The target is a type III secretion system (T3SS) SseB-like protein from Kribbella, possibly a single domain of it.

Target sequence: MSEYLVAPMEEPDWVVSAEELAAALRERWPLARVGLGAVEGSSMLLEALIPLQPAPRELGVALSGTGQAVTLEPADLEAAAEFAVWFAGTLLPGRGIHLIEPGSMRSVEIVAGVSADEVRAGLT

Starting nanobody, numbered sequentially along the chain: EVQLVESGGGVVQPGGSLRLSCVASRIDYRLILVAWYRQTPGNQRDWLATIPSSGFTSYADSVKGRFTVSRDNAKNTVYLQMNSLRPEDTALYYCRDGMGDYWGQGTLVTVSS

Here is the predicted structure of the unmutated complex.
């Protein structure tokens, strides 16, 4: 399992609402455990844990305090790519965002109409 | 054609702090995606932190809470603030540019009593 970052490469002019993301997460993944609101000292607006198939795969999601980036941990590449495409298409249509593997700094821009398979290929 | 240049390394006592800087060798090369790594003799380079131009950061577990990566885009400079330094942090520290896959020569940090 690895960590991925879903973020704009350049400074964005948008903010994702934690409430909208929570609603979208619960609609797309009914079994997701979603928590809103930061505890004192936390910088995250939302944290979620999504059970995936096949078990015991899981996708951890954290929306940054600025609402402008998502950390995916734990994640595998397949889950990260699927999430990034869904996230961009659902919450940021027409906006610039990338899937970034922080350690290697490999990255792929999530363009309109891109498939999760194409995103995965761009990170391998 | 492009190299990154690290600076700010030195010798510090345990519990101390240092601030490293990273710039590009060419003034016309804008840093967009930058990461910090460190290496001890006989080991692979360990990833520490990554920062895109947007400023959102990601950290390795080993340095969370002690190290902070930041940037000043007007100066085209990336920083690594290292606090609560330990002898285990002794290493050669590198910055790397993710857009062109350029590295620096490294700056040495020694933490010893």

All structures and binding outcomes here are computer predictions, not measurements.

Step 1 introduces p.Leu33Ile (CDR1) and p.Ser54Glu (CDR2) into the starting nanobody, which serves as the template, the best design so far. Leu33 rests against target Met9 and Met105, while Ser54 lies along target Pro8 and Glu10 and hydrogen-bonds to the backbone of Pro8 and Met9. Computed binding goes down sharply, and the template is kept. No reliable pose emerges. A glutamate may be repelled by target Glu10, although the branching of isoleucine could also matter.

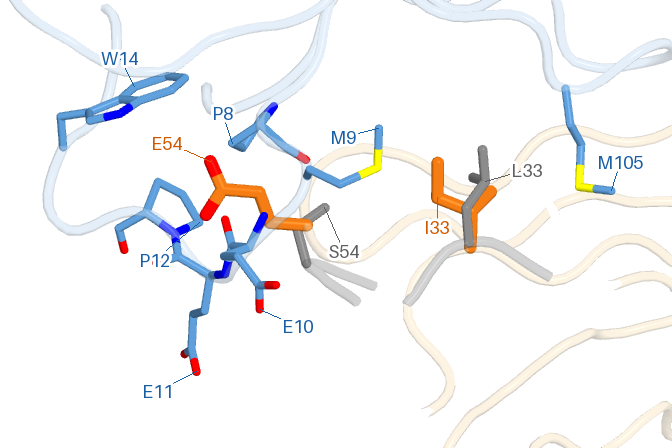
p.Ser54Glu and p.Leu33Ile near target Pro8, Met9, Glu10 and Met105, with old side chains gray, new ones orange and target residues blue. Throughout, dashed lines are the polar contacts of just the one model drawn; a bond that most other predictions lack is treated as absent in the text.

Step 2 combines p.Pro52Tyr, p.Phe56Ile and p.Tyr59His in CDR2. Pro52 grazes target Pro8 and Met9, Phe56 leans on target Ser64 and Ala69, and Tyr59 brushes target Glu3. The modelled interface deteriorates greatly, leaving the binder without a dependable placement. Replacing the rigid proline might reshape the loop, but no mutation is isolated.

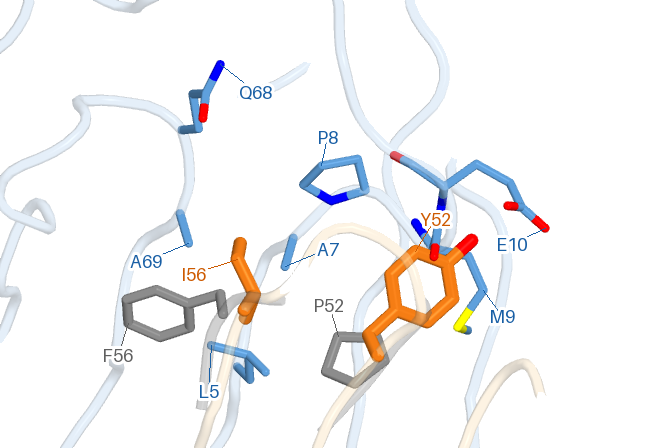
p.Phe56Ile and p.Pro52Tyr beside target Pro8, Met9 and Ala69.

Step 3 tests p.Ser58Asn in CDR2, where the serine hydrogen-bonds to target Glu3 and sits against target Pro102. Computed binding is essentially unchanged, so the template stays. The binder adopts a different pose, with Asn58 hydrogen-bonded to the backbone of target Gly41, so the tie does not show that asparagine suits the original site.

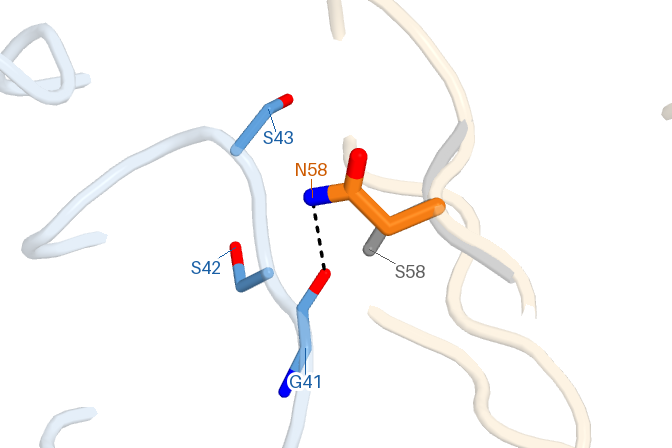
p.Ser58Asn with target Gly41, Ser42 and Ser43, the old binder overlaid on the new pose.

Step 4 makes p.Arg96Pro at the base of CDR3. The arginine hydrogen-bonds to the backbone of target Ser104 and lies against target Met105. The mutation is computed to be strongly unfavorable, and docking becomes uncertain. Proline lacks arginine's reach and hydrogen-bond donors, and may also distort the strand leading into the loop.

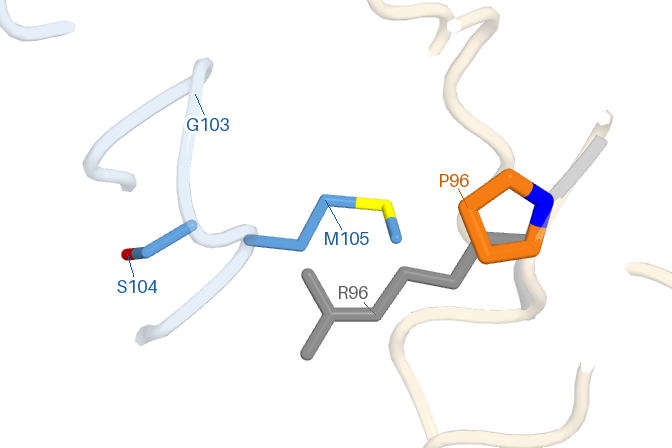
p.Arg96Pro near target Gly103, Ser104 and Met105.

Step 5 pairs p.Leu33Ile with p.Gly98Trp in CDR3. Leu33 contacts target Met9 and Met105, and Gly98 only skims the latter. A large fall in computed binding follows, with no credible pose. Tryptophan may crowd Met105, though p.Leu33Ile, shared with step 1, could be responsible instead.

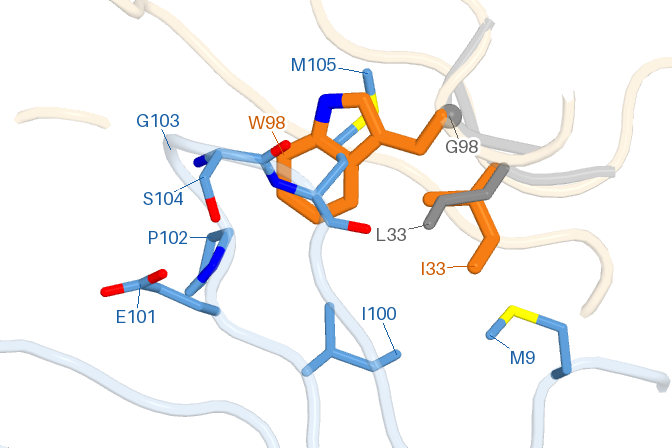
p.Gly98Trp and p.Leu33Ile around target Met9, Ile100 and Met105.

Step 6 brings together p.Leu33Tyr, p.Ser54Tyr and p.Phe56Val. The old residues touch, respectively, the target's Met9 and Met105, its Pro8 to Glu10 stretch, and its Ser64 and Ala69. The modelled interface deteriorates severely and has no well-defined arrangement. The aromatic rings are plausibly too large for positions already close to the target.

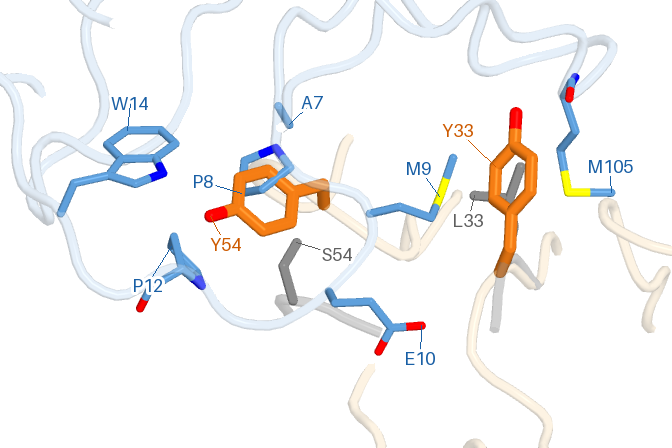
p.Ser54Tyr and p.Leu33Tyr by target Pro8, Met9, Glu10 and Met105.

Step 7 applies p.Ser58Phe, p.Tyr59Phe and p.Gly98Tyr. Ser58 engages target Glu3 and Pro102, while Tyr59 and Gly98 lightly touch target Glu3 and Met105, respectively. The set is computed to be highly unfavorable, and the binder cannot be placed reliably. Added bulk at 58 or 98 seems a likelier cause than the lost hydroxyl at 59.

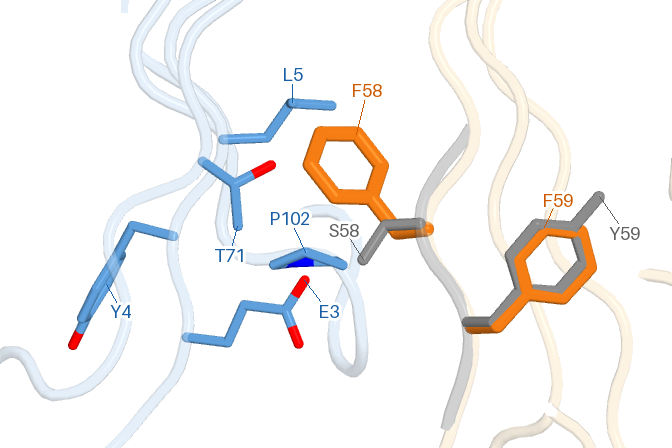
p.Ser58Phe and p.Tyr59Phe near target Glu3, Leu5 and Pro102.

Step 8 comprises p.Thr50Asp (CDR2), p.Ser54Asp and p.Arg96Ala. Thr50 nestles against target Pro102 and Met105 and hydrogen-bonds to the Pro102 backbone. Ser54 and Arg96 bond to the target backbone at Pro8 and Met9, and at Ser104, respectively. Computed binding goes down. The binder moves, with Asp50 grazing target Gly37, Ala38 and Ser42, Asp54 grazing target Met44, and Ala96 making no lasting contact. The added negative charge probably suits the original site poorly, since it is hydrophobic and bordered by glutamates.

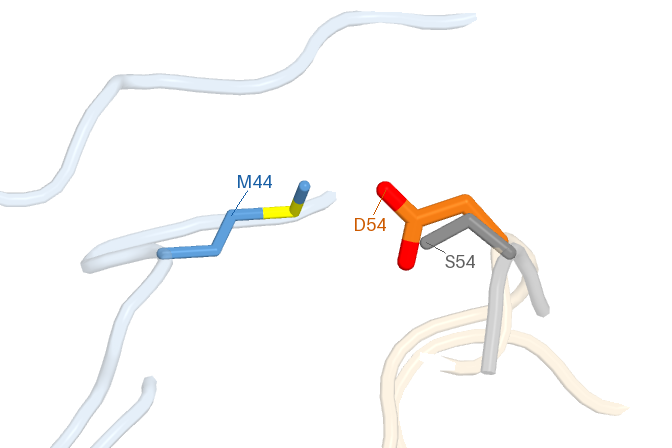
p.Ser54Asp with target Met44, the old binder overlaid on the new pose.

In step 9, p.Ser54Asn accompanies p.Tyr59Ile. Ser54 runs alongside target Pro8 to Glu10, whereas Tyr59 hardly reaches target Glu3. The modelled interface deteriorates markedly, and no trustworthy pose remains. Asparagine is neutral, so if position 54 is responsible, size may matter more than charge.

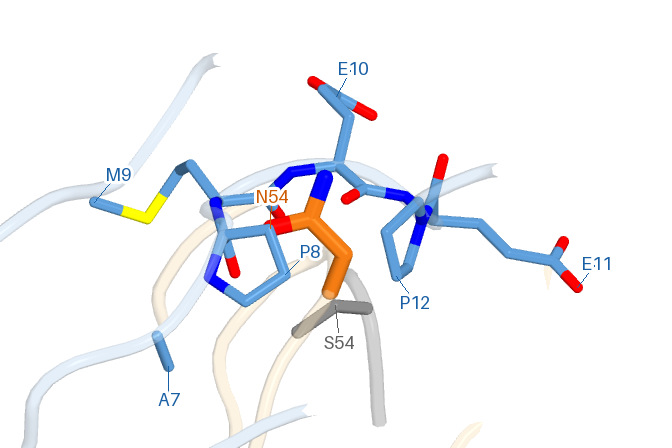
p.Ser54Asn beside target Pro8, Met9 and Glu10.

Step 10 joins p.Leu33Ile to the CDR3 mutations p.Asp97Trp and p.Gly98Glu. Leu33 bears on target Met9 and Met105, and the other two residues sit at the fringe of Met105. Computed binding goes down steeply, with the pose unresolved. Bulk or charge beside the methionine may interfere, but p.Leu33Ile again confounds the reading.

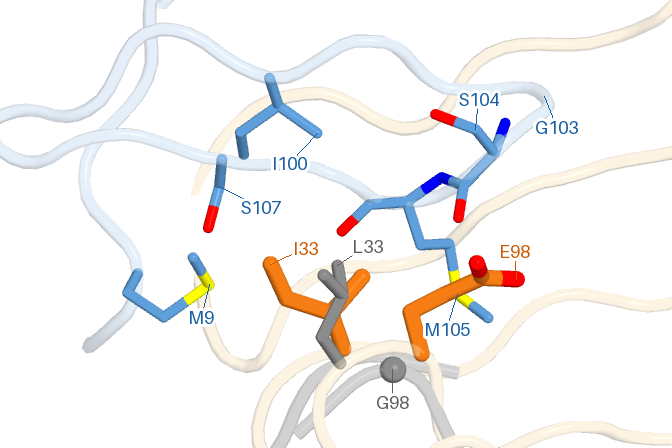
p.Leu33Ile and p.Gly98Glu around target Met9, Ser104 and Met105.

Step 11 tests p.Ser54Tyr with p.Phe56Leu, changing the residues that meet target Pro8 to Glu10 and target Ser64 and Ala69. The pair is computed to be very unfavorable and yields no convincing complex. As in step 6, tyrosine may keep CDR2 from approaching the target backbone, though the change at 56 could contribute.

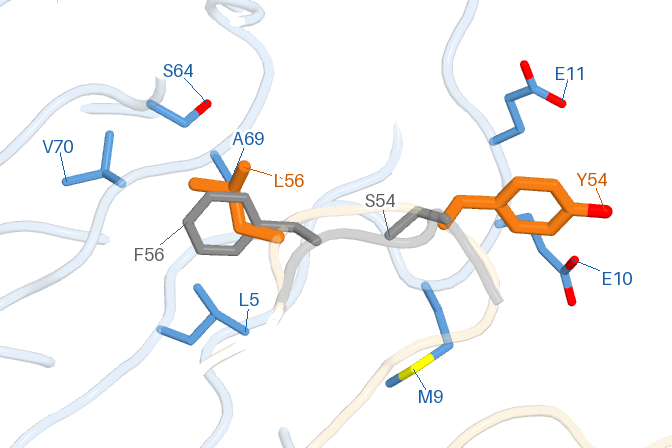
p.Ser54Tyr and p.Phe56Leu near target Met9, Glu10, Ser64 and Ala69.

Step 12 makes p.Ser58Ala, removing the hydroxyl that bonds to target Glu3 from a residue that also touches target Pro102. Computed binding goes up greatly, and this variant becomes the template. Ala58 still rests on Pro102, while binder Phe56 no longer packs against target Ser64. A methyl group probably suits the proline ring better and avoids the cost of stripping water from a hydroxyl, so the hydrogen bond appears dispensable.

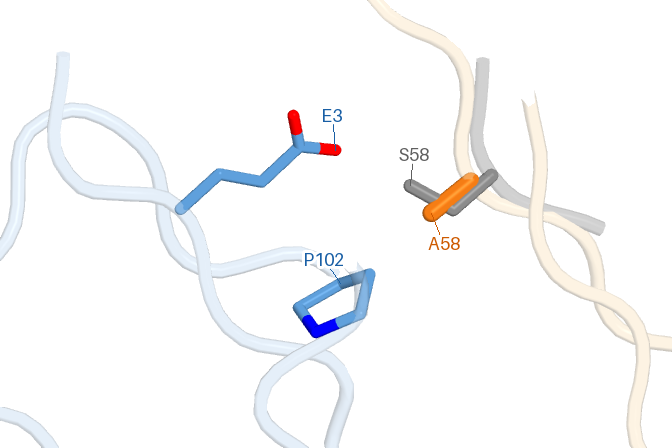
p.Ser58Ala with target Glu3 and Pro102.

Step 13 adds p.Phe56Ala and, in CDR3, p.Met99Ile. In the current template, Phe56 spreads across target Pro8, Pro12, Thr66, Gln68 and Ala69, and Met99 has no persistent target contact. The modelled interface improves, and both mutations are carried forward. Ala56 meets target Leu5, while Ile99 remains off the interface. Removing the ring may let CDR2 settle closer, though an indirect effect of Ile99 cannot be excluded.

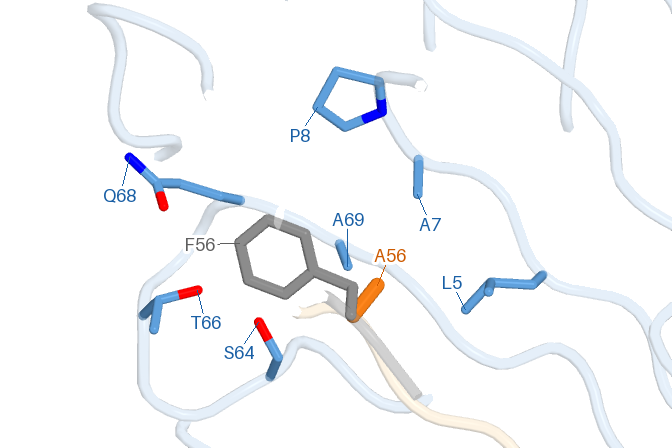
p.Phe56Ala among target Leu5, Pro8, Thr66, Gln68 and Ala69.

Step 14 introduces p.Ala58Phe and p.Gly98Phe. Ala58 lies on target Pro102, and Gly98 brushes target Met105. Computed binding goes down by a wide margin, and the pose becomes unreliable. Together with step 7, this suggests that at least one of these positions lacks room for a ring.

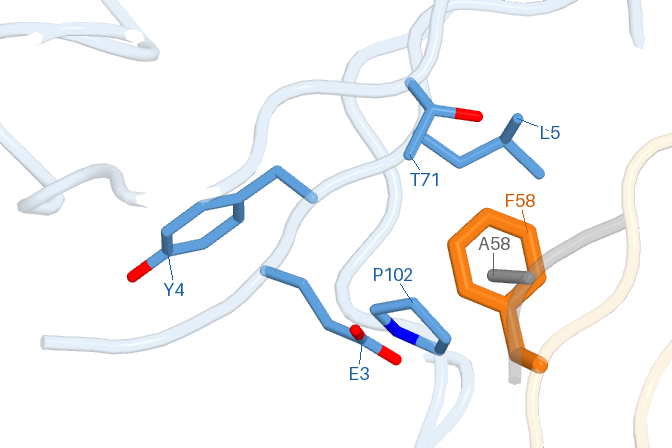
p.Ala58Phe near target Glu3, Leu5 and Pro102.

Step 15 combines p.Arg30Glu in CDR1 with p.Leu33Ile and p.Gly98Val. Arg30 has no stable partner on the target, Leu33 contacts target Met9 and Met105, and Gly98 borders Met105. The modelled interface deteriorates drastically, with no secure placement. Side chains that branch close to the backbone may fit poorly against the methionines, and the charge reversal may be unwelcome on this acidic target.

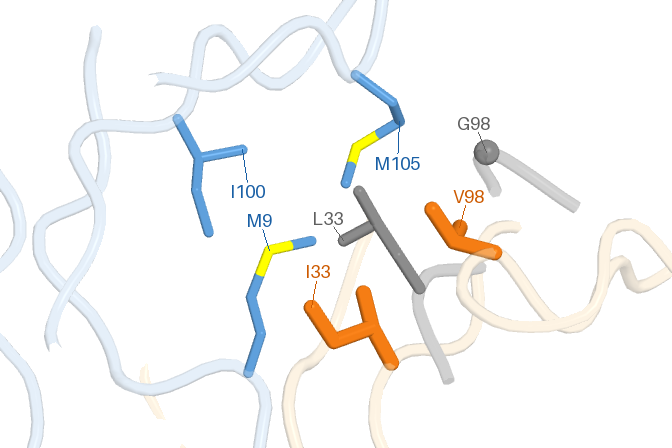
p.Leu33Ile and p.Gly98Val with target Met9, Ile100 and Met105.

Step 16 tests p.Ala35Met alone, at a CDR1 position that abuts target Met105. It is computed to be strongly unfavorable, and no dependable pose is found. The short alanine probably leaves a hollow for the target's methionine, which a longer side chain would fill.

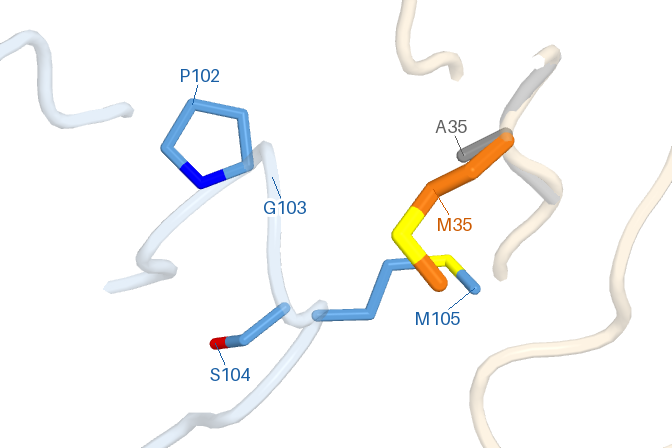
p.Ala35Met facing target Pro102 to Met105.

Step 17 pairs p.Pro52Ile with p.Arg96Gln. Pro52 now presses on target Met9, and Arg96 contacts target Met105 and bonds to the backbone of target Ser104. Computed binding goes down substantially. Ile52 touches target Met9 and Ile100, but Gln96 only grazes Met105. Binder Thr50 loses its contact with Met105, and binder Ser53 and Ser54 lose their backbone bonds to Met9. The added hydrophobic contact apparently cannot offset this wider loosening, which either mutation might cause.

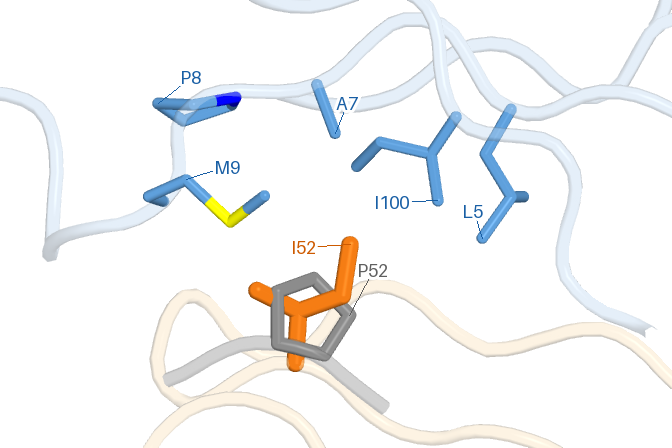
p.Pro52Ile among target Ala7, Met9 and Ile100.

Step 18 applies p.Ser53Ala, p.Ser54Gly and p.Gly98Ser. Both CDR2 serines form backbone bonds with target Met9, Ser54 also touches and bonds to target Pro8, and Gly98 skims target Met105. The combination is computed to be favorable and becomes the template. Gly54 hydrogen-bonds through its backbone to target Ser64 and Thr66, Ala53 lightly touches nearby target residues including Pro8 and Gln68, and Ser98 packs against Met105. Binder Ile32 gains contact with target Glu10 and Thr50 with target Leu5. Binder Pro52 shifts from target Met9 to Ala7, and Ala56 leaves Leu5. A smaller, more flexible CDR2 tip probably allows this reseating, but the three mutations share the credit.

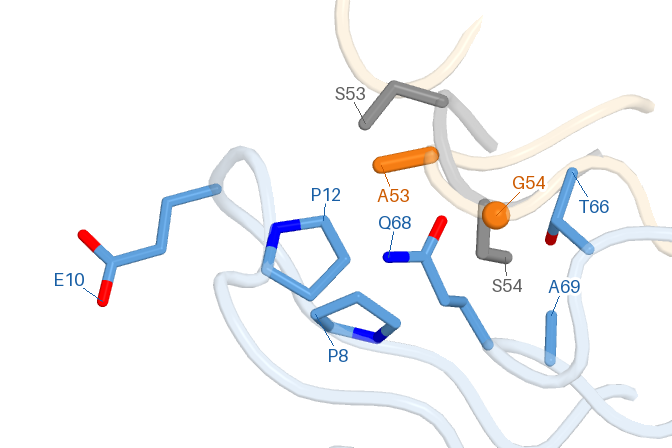
p.Ser54Gly and p.Ser53Ala near target Pro8, Thr66 and Gln68, the old binder overlaid on the new pose.

Step 19 makes p.Val34Ala in CDR1 and p.Thr50Asp. Val34 has only marginal contact with target Met105, whereas Thr50 fits among target Leu5, Pro102 and Met105 and bonds to the Pro102 backbone. The modelled interface deteriorates heavily, leaving no reliable pose, and the template is kept. Burying a carboxylate among nonpolar groups is likely costly, consistent with step 8, though Ala34 may also weaken the nanobody's core.

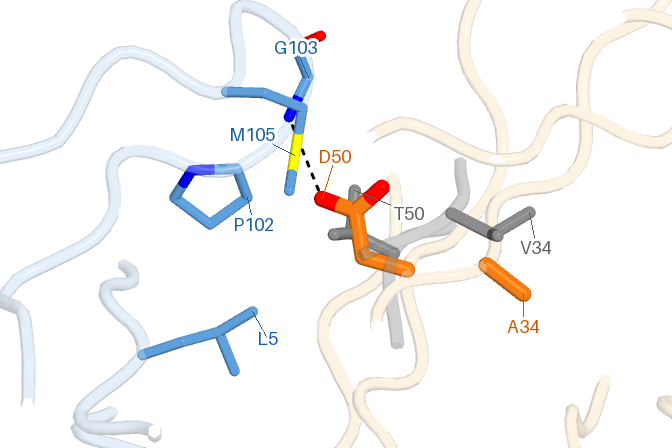
p.Thr50Asp and p.Val34Ala near target Leu5, Pro102 and Met105.

The best design is the step 18 template, carrying p.Ser53Ala, p.Ser54Gly, p.Phe56Ala, p.Ser58Ala, p.Gly98Ser and p.Met99Ile. Its interface is modelled with confidence, and its computed binding is far above that of the start.

Final sequence: EVQLVESGGGVVQPGGSLRLSCVASRIDYRLILVAWYRQTPGNQRDWLATIPAGGATAYADSVKGRFTVSRDNAKNTVYLQMNSLRPEDTALYYCRDSIGDYWGQGTLVTVSS

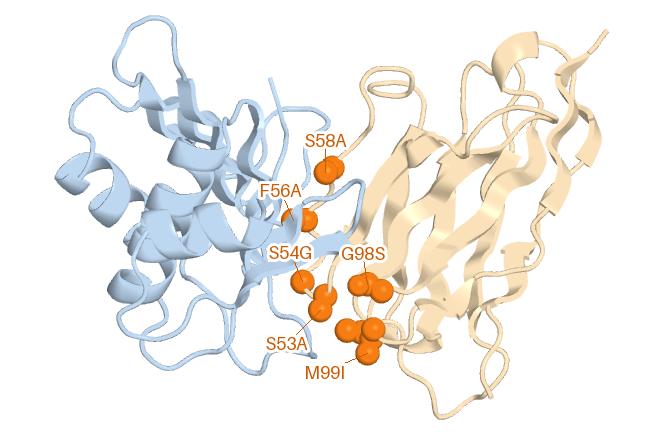
The whole final complex, with the target pale blue, the binder pale orange and side chains that differ from the start as orange spheres.

The predictions favor a binder that cradles target Met105 and the adjoining Pro102 loop. Binder Leu33, Ala35, Thr50, Arg96 and Ser98 surround the methionine, while Trp47, Thr50 and Tyr37 hydrogen-bond to the target backbone at Pro102 and Gly103. Binder Ile32 and Leu33 cover target Met9. The preferred side chains are leucine at 33, alanine at 35, a small neutral residue at 50, arginine at 96 and serine or glycine at 98.

In CDR2, the predictions favor small residues: Pro52 against target Leu5 and Ala7, Ala53 and Gly54 at the tip, Ala56 against target Ala69 and Val70, and Ala58 against target Glu3, Leu5 and Pro102. The backbones of binder Gly54, Thr57 and Tyr59 supply hydrogen bonds. At the rim, binder Arg30 forms a salt bridge with target Glu11, and binder Lys64 with target Glu3 and Glu73, though neither residue is tested alone.

Methionine at 35 and proline at 96 are each disfavored on their own. On the weaker evidence of combined mutations, the predictions also argue against isoleucine at 33, aspartate at 50, anything larger than serine at 54 or 98, and an aromatic ring at 58.